Engineer: The target is large ribosomal subunit protein bL21 from Syntrophotalea carbinolica.

Target sequence: MYAVIKTGGKQYKVSEGDLVKIEKIEGAVGDTIELDEVLMVGGEEVKIGTPLLPGAKVTARIVQQGKDKKVLVFHSKRRKGYRKTYGHRQPITRLQITGIEA

Starting minibinder sequence: DNEIERLLDELEEAAGDFERSKRLFRRLLNAAKNVSREIRRNVKKLLETDDEEVKWIIAIFFEEILGGDKRVKRKLERVIEAYQ

Predicted starting complex, target first:
């Protein structure tokens, strides 16, 4: 069974047990949260909202809070002589999906 | 079926064409069998929104209901990618 959820203005297809990287949300590592903006559920039974499925929710545990891995900006072969390496990390929340209720 | 496969090819090509993709998804819905009246109604209502993002969700829905055929499933995966 899977769900399509909306959080942080983005949409994610998730299944129970998945590790999912999403736009950062409030909460501490170890917290259990409920994501109630569910657009669709699939698997054994298919349900689709218009756009939200009433009463559906996804339960998840926060396993990481903060920025993604450091992203090194690599200059293309066409860039003349300028090289600068700097870290840029996206604010993210990593979730373990623990349940889907539809 | 050949109609579903043709529609999926056209849908992949129609990504970014709001009106054409809407018409093609409606045709795909009409061609799909074993869709309950309630779900058919919901998908039609969803297609009437002006939100391009719903088309990605509708493509995932069609993969769920039509993806039992491997050829159709492969085409649907391409459609999903094109609308993401």
């Amino acid at each position: 069974m899977y769900a399509v959820i909306k959080t942080g203005g983005k949409q994610y297809k998730v299944s129970e047990g998945d590790l999912v990287k999403i736009e950062k949300i409030e909460g501490a590592v170890g917290d259990t949260i409920e994501l109630d903006e569910v657009l669709m559920v699939g698997g054994e039974e298919v349900k689709i909202g218009t756009p939200l499925l009433p009463g559906a929710k996804v339960t998840a545990r926060i396993v990481q809070q903060g920025k993604d891995k450091k992203v090194l900006v690599f200059h293309s072969k066409r860039r003349k002589g300028y090289r600068k390496t700097y870290g840029h990390r996206q604010p993210i929340t990593r979730l373990q999906i623990t349940g889907i209720e539809a | 079926d050949n109609e579903i496969e043709r529609l999926l090819d056209e849908l992949e090509e129609a990504a970014g064409d709001f009106e054409r993709s809407k018409r093609l998804f409606r045709r795909l819905l009409n061609a799909a069998k074993n869709v309950s009246r309630e779900i058919r109604r919901n998908v039609k209502k969803l297609l009437e929104t002006d939100d391009e993002e719903v088309k990605w969700i509708i493509a995932i829905f069609f993969e769920e209901i039509l993806g039992g055929d491997k050829r159709v499933k492969r085409k649907l995966e391409r459609v999903i990618e094109a609308y993401q």

Analyst: All structures and binding effects here are computed rather than measured, so they may be mistaken.

Engineer: The first step puts glutamine in place of the binder's Val43, which rests against target Ile48 from helix 3. What happens?

Analyst: Computed binding goes down sharply, and no reliable bound arrangement emerges. A longer, polar side chain probably suits the hydrophobic Ile48 poorly. The starting design remains the running best.

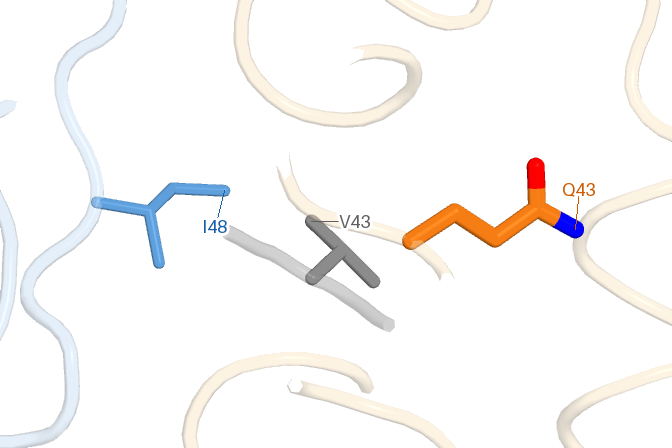
Glutamine in place of Val43 near target Ile48, with the old side chain gray, the new one orange and the target blue. These views use one predicted model apiece and draw its polar contacts as dashes; the text goes by what most predictions agree on, which may be fewer bonds.

Engineer: Next come glutamine in place of Asn42, threonine in place of Ile60 and glutamine in place of Glu64. On the target, Asn42 hydrogen-bonds to the Ile48 backbone, Ile60 touches Tyr2, Val4 and Met40, and Glu64 bonds to Tyr2 and the Gly43 backbone.

Analyst: The variant is far inferior by the score and is dropped. Its placement is uncertain. Threonine may cover the hydrophobic patch less well, but the three effects cannot be separated.

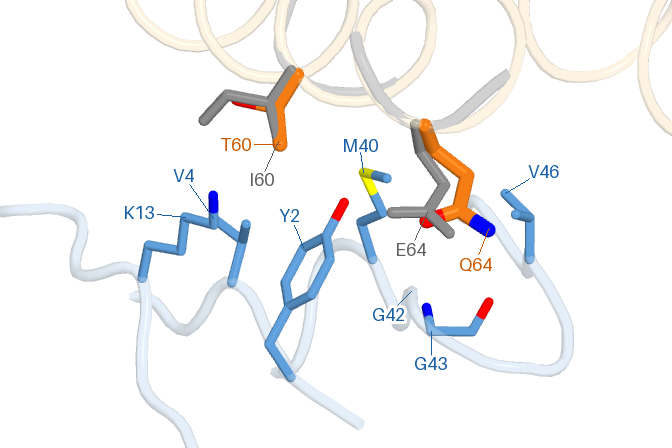
Glutamine in place of Glu64 and threonine in place of Ile60, overlaid on the earlier pose near target Tyr2, Val4, Met40 and Gly43.

Engineer: What about isoleucine in place of Phe61, which sits in helix 4 against target Met40, Val46 and Ile48?

Analyst: Computed binding is about level, so phenylalanine stays. Isoleucine keeps Met40 and Ile48 but loses Val46, while helix 3 rearranges its contacts with Ile48. A smaller hydrophobic residue seems tolerable here.

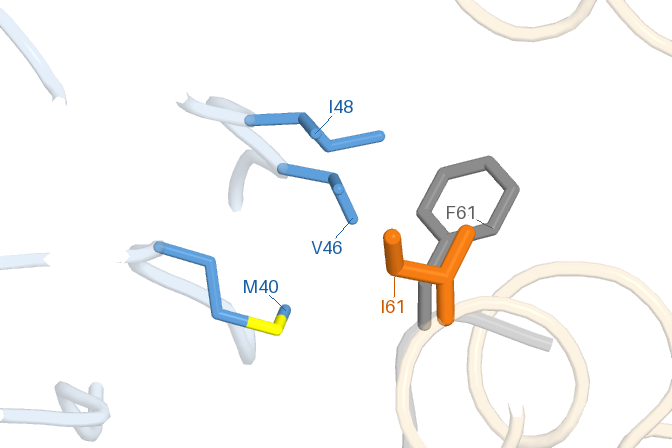
Isoleucine in place of Phe61, with target Met40, Val46 and Ile48.

Engineer: Now take tryptophan in place of Ile39, phenylalanine in place of Leu46 and threonine in place of Glu64. Ile39 grazes target Val46 and Ile48, Leu46 lies on target Ile48, Thr50 and Pro51, and Glu64 bonds to target Tyr2 and Gly43.

Analyst: That is a large predicted loss, with no dependable model of the complex, and none is kept. The aromatics may crowd Ile48, or threonine may be too short for glutamate's hydrogen bonds.

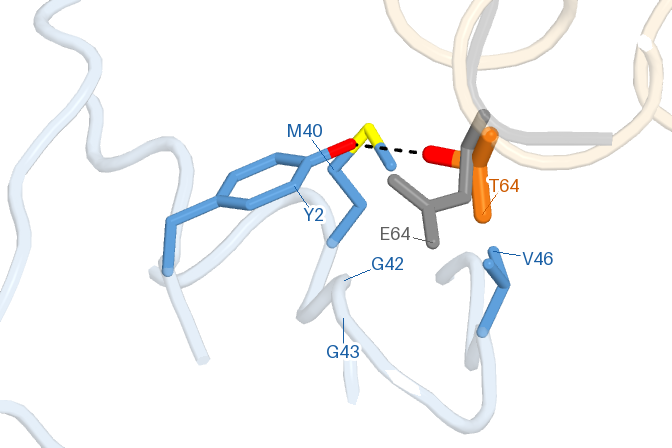
Threonine in place of Glu64, with target Tyr2, Met40, Gly42, Gly43 and Val46.

Engineer: And histidine in place of Glu64? Besides its hydrogen bonds, the glutamate leans on target Tyr2 and Val46.

Analyst: Computed binding goes up greatly, making this the running best. Histidine keeps both hydrogen bonds and lies against target Gly42, Gly43 and Val46. Its flat ring probably fits well over glycines, which leave their backbone exposed. Elsewhere, binder Trp56 gains target Tyr12, and binder Glu53 loses a hydrogen bond to target Gln11.

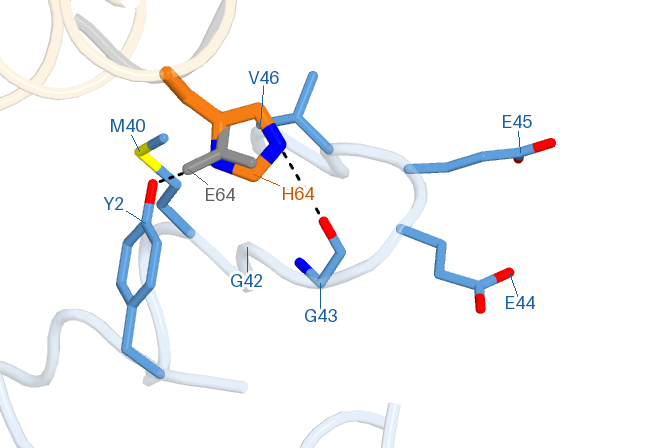
Histidine in place of Glu64, with target Tyr2, Gly42, Gly43 and Val46.

Engineer: On that design, a step combines glutamine in place of Asn42, serine in place of Leu46 and threonine in place of Glu53. Asn42 and Leu46 both contact target Ile48 and Thr50, and Glu53 now forms a salt bridge with target Lys6.

Analyst: It underperforms badly in silico and is set aside, with no trustworthy contacts to inspect. Serine would offer much less hydrophobic surface and threonine has no charge for Lys6, though no single cause is isolated.

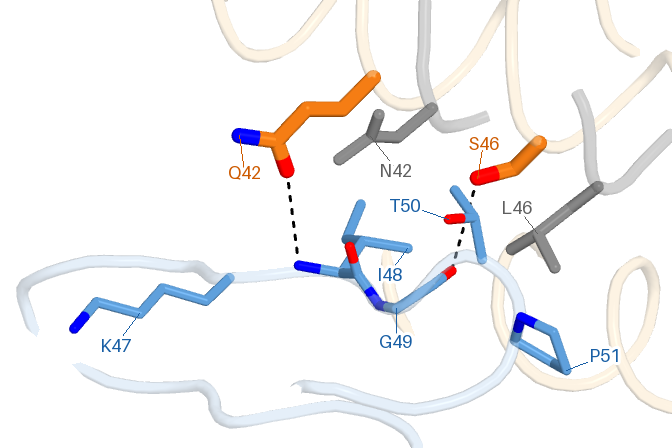
Serine in place of Leu46 and glutamine in place of Asn42, with target Ile48, Thr50 and Pro51.

Engineer: How about lysine in place of Glu53, serine in place of Trp56 and phenylalanine in place of Ile60? On the target, Glu53 pairs with Lys6, Trp56 covers Gln11 and Tyr12, and Ile60 meets Tyr2 and Met40.

Analyst: Together they are predicted to destabilize the complex severely, so the running best stands. The binding mode is unresolved. Repulsion from Lys6, loss of the broad tryptophan ring and crowding at binder position 60 are all plausible.

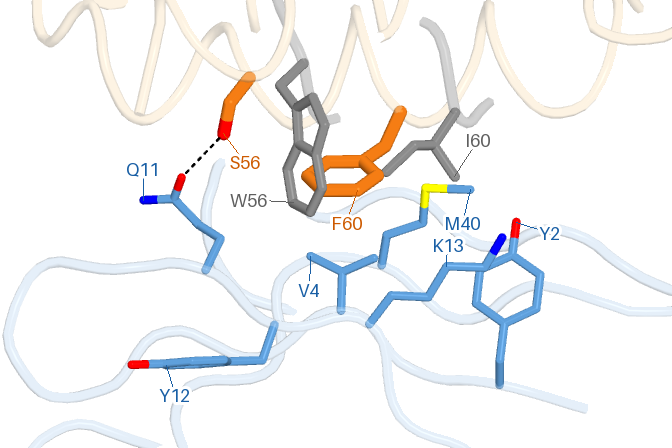
Phenylalanine in place of Ile60 and serine in place of Trp56, with target Tyr2, Gln11, Tyr12 and Met40.

Engineer: Consider phenylalanine in place of Ile39, alanine in place of Lys45 and leucine in place of Glu63. The old residues touch target Ile48, Thr50 and, faintly, Lys13, respectively.

Analyst: Computed binding goes far down, and these are discarded too. The binder cannot be placed with confidence. As with tryptophan, a ring at binder position 39 may be too bulky, but both came with other substitutions.

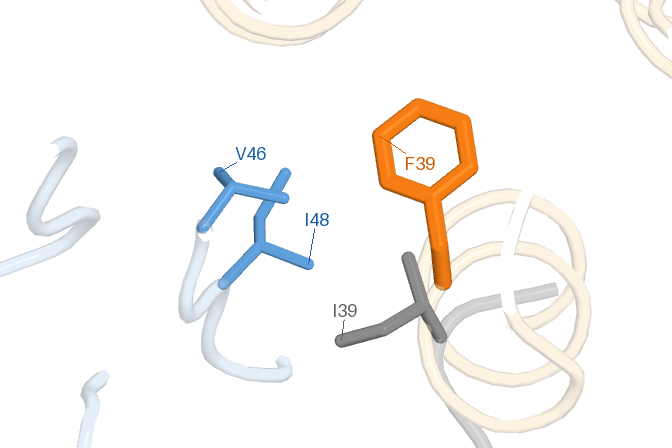
Phenylalanine in place of Ile39, overlaid on the earlier pose near target Val46 and Ile48.

Engineer: What does proline in place of Ile57 do? That helix 4 isoleucine contacts target Gln11, Leu39, Met40 and Ile48.

Analyst: It is superior by the score and becomes the running best. Proline keeps only the Leu39 contact, but binder Trp56 now reaches target Lys13, and binder Ile60 reaches target Val4. Proline usually strains a helix, yet here its compact ring may let the neighbors settle closer.

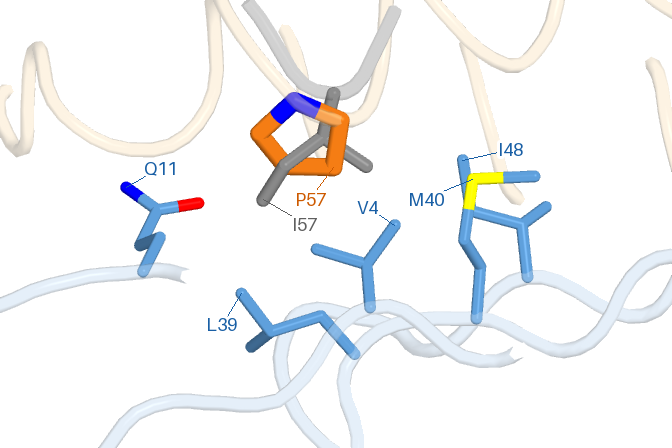
Proline in place of Ile57, with target Val4, Gln11, Leu39, Met40 and Ile48.

Engineer: Next is glycine in place of Asp1, at the binder's tip, with no lasting target contact.

Analyst: Predicted binding is essentially unchanged, and the substitution is not adopted. Glycine finds no partner either, although binder Leu46 picks up target Gly49. The tip is probably too remote to matter.

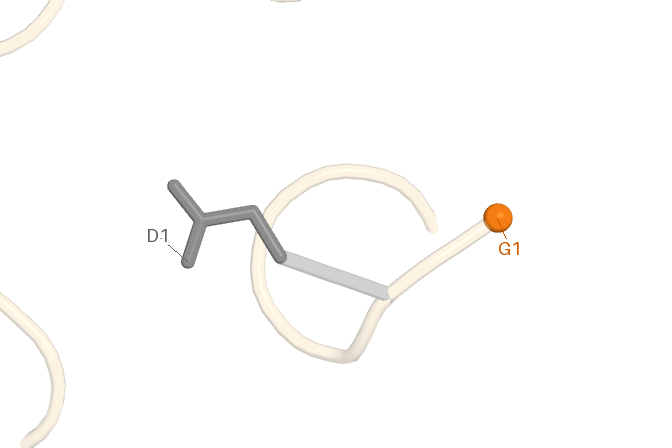
Glycine in place of Asp1, with the old binder overlaid on the new pose and no target residue nearby.

Engineer: And aspartate in place of Ile60, which covers target Tyr2, Val4 and Met40?

Analyst: The predicted loss is large, and no convincing complex forms, so isoleucine stays. Burying a charge on this hydrophobic strand surface is probably costly, since aspartate must shed its water.

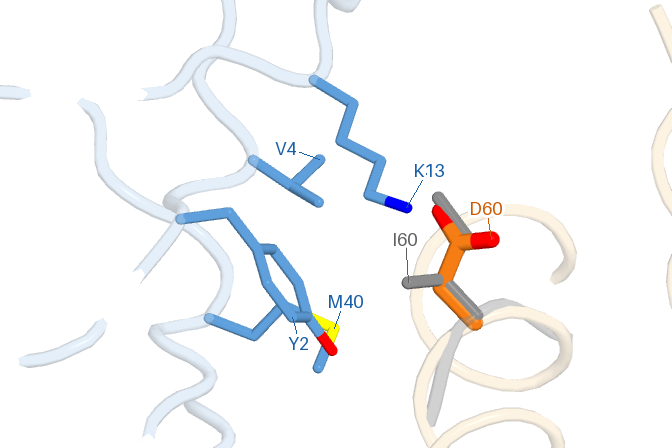
Aspartate in place of Ile60, overlaid on the earlier pose near target Tyr2, Val4, Lys13 and Met40.

Engineer: This step has glycine in place of Asp1, asparagine in place of Ile39 and phenylalanine in place of Lys55. Ile39 rests on target Ile48, and the others have no stable target contact.

Analyst: It outperforms the running best in silico, and all three carry forward. Asn39 still touches Ile48 and hydrogen-bonds to the backbone of target Val46 and Ile48. Binder Pro57 shifts from target Leu39 to Gln11, while binder Asn42 and Ile60 add packing against target Ile48 and Lys13, respectively. An amide pairing with exposed strand backbone is a plausible reason. Glycine alone was neutral, but Phe55 could contribute despite making no steady contact.

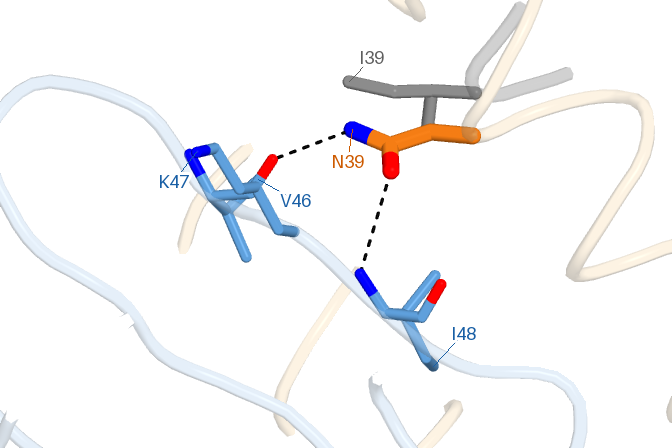
Asparagine in place of Ile39, with target Val46, Lys47 and Ile48.

Engineer: What about tyrosine in place of Ile58, a helix 4 residue that only brushes target Ile48?

Analyst: It is inferior by the score and is not kept. Tyrosine does press against Ile48, but binder Asn42 and Leu46 lose their packing there. The ring appears to compete with helix 3 for the same surface.

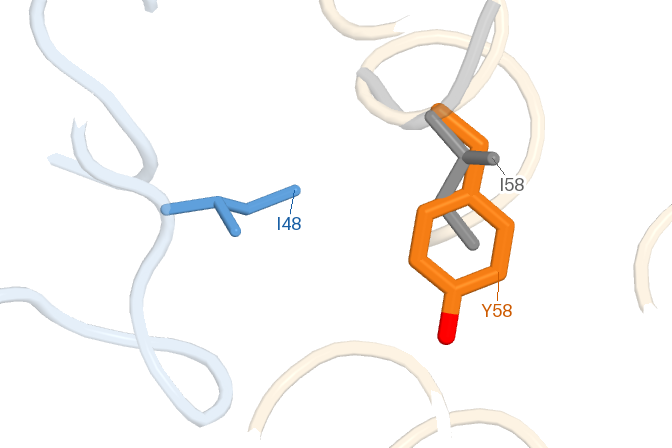
Tyrosine in place of Ile58, with target Ile48.

Engineer: And arginine in place of Lys73, in helix 5, with no regular target contact?

Analyst: Computed binding holds steady, so lysine remains. Arginine keeps the charge and also stays clear of the target, which likely explains the tie.

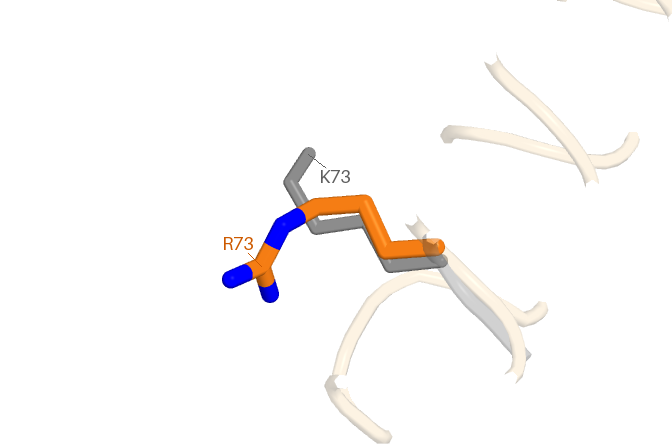
Arginine in place of Lys73, with no target residue close enough to show.

Engineer: Then comes glutamine in place of Glu53, which has a salt bridge to target Lys6 and a hydrogen bond from its own backbone to target Gln11.

Analyst: There is no clear predicted gain or loss, and glutamate stays. Glutamine keeps the Gln11 bond and hydrogen-bonds to target Lys6 and the Gly9 backbone. The charge seems dispensable.

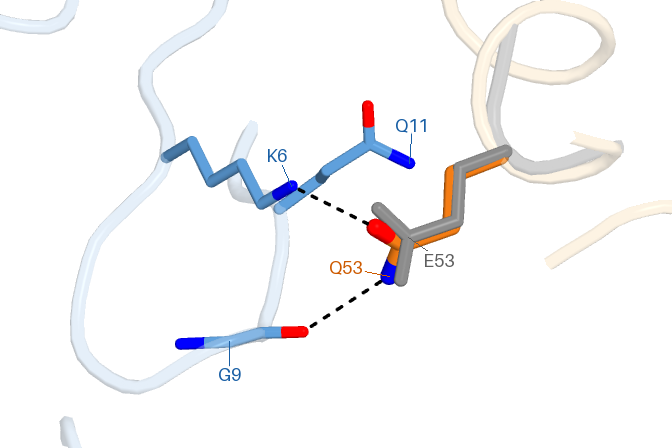
Glutamine in place of Glu53, with target Lys6, Gly9 and Gln11.

Engineer: Now take arginine in place of Lys45, isoleucine in place of Phe61 and leucine in place of Glu63. On the target, Lys45 touches Thr50, Phe61 covers Met40, Val46 and Ile48, and Glu63 skims Lys13.

Analyst: The set underperforms heavily in silico and is dropped, with no reliable geometry to explain why. Isoleucine was tolerated alone, though in the starting design. Both steps that alter Lys45 and Glu63 fare poorly, which casts suspicion on them without isolating either.

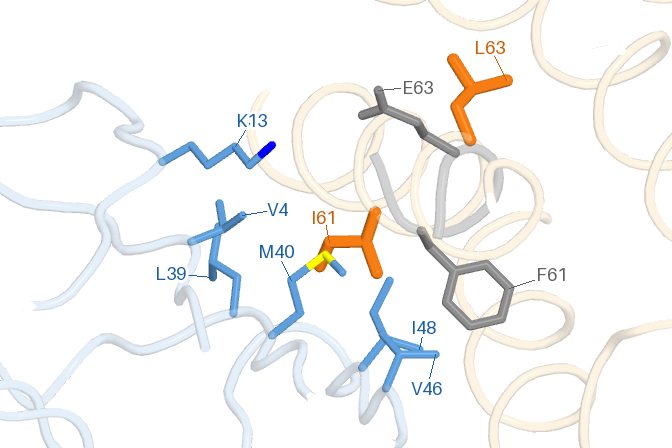
Isoleucine in place of Phe61 and leucine in place of Glu63, overlaid on the earlier pose near target Lys13, Met40, Val46 and Ile48.

Engineer: What of isoleucine in place of Pro57, leucine in place of Phe61 and glutamate in place of His64? On the target, Pro57 touches Gln11, Phe61 covers that same patch, and His64 engages Tyr2, Gly42, Gly43 and Val46.

Analyst: Computed binding goes down steeply, and the running best holds. Ile57 makes only glancing contacts, Leu61 misses target Ile48, and Glu64 keeps the hydrogen bonds but not the packing against target Gly43 and Val46. Binder Asn39 also loses its contacts. Undoing two earlier predicted gains probably explains much of this, leaving leucine's share unknown.

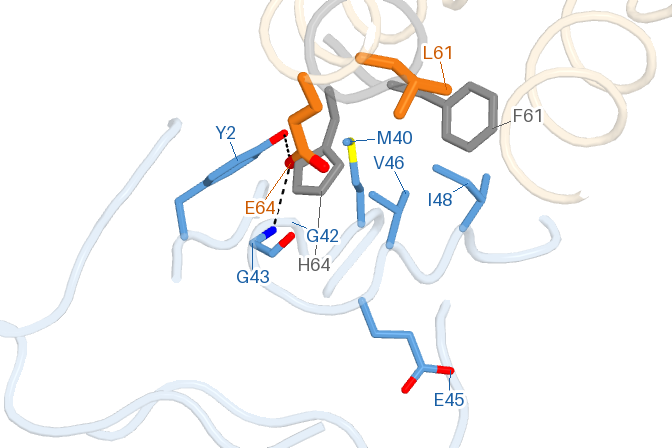
Glutamate in place of His64 and leucine in place of Phe61, with target Tyr2, Met40, Gly43, Val46 and Ile48.

Engineer: And leucine in place of Glu53, the partner of target Lys6 and Gln11?

Analyst: The two are comparable by the score, so glutamate is retained. Leucine loses the salt bridge but keeps the backbone bond to Gln11, suggesting that this side chain contributes little.

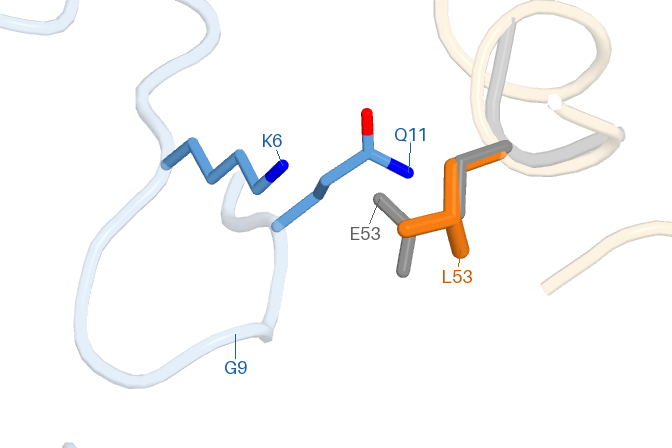
Leucine in place of Glu53, with target Lys6, Gly9 and Gln11.

Engineer: Which design ranks highest overall?

Analyst: The one carrying Gly1, Asn39, Phe55, Pro57 and His64. It is far superior to the start by the score, and its interface is confidently predicted.

Its sequence: GNEIERLLDELEEAAGDFERSKRLFRRLLNAAKNVSRENRRNVKKLLETDDEEVFWPIAIFFEHILGGDKRVKRKLERVIEAYQ

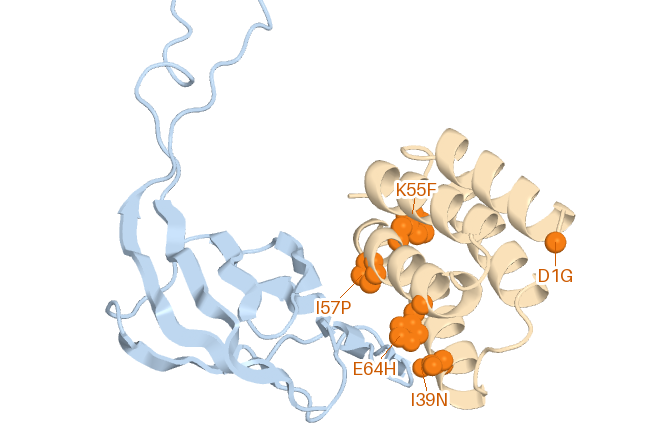
The whole final complex, with the target pale blue, the binder pale orange and side chains that differ from the start as orange spheres.

Engineer: So what does this target want from a binder?

Analyst: The predictions favor two helices covering the hydrophobic strand surface at target Tyr2, Val4, Met40, Val46 and Ile48. On the binder, that means aliphatic Val43, Leu46 and Ile60, a hydrophobic residue at 61, and Trp56 spread over target Gln11 to Lys13. They also favor histidine at 64 against the target's glycine loop, compact proline at 57, and probably asparagines at 39 and 42 to bond with the target's backbone. Binder positions 1, 53 and 73 tolerate the single substitutions tried.

They disfavor glutamine at 43, aspartate at 60 and tyrosine at 58, which argues against burying polar groups on the hydrophobic patch or crowding target Ile48. Aromatics at 39 and replacing Lys45 and Glu63 together also look risky, though that evidence comes only from combined substitutions.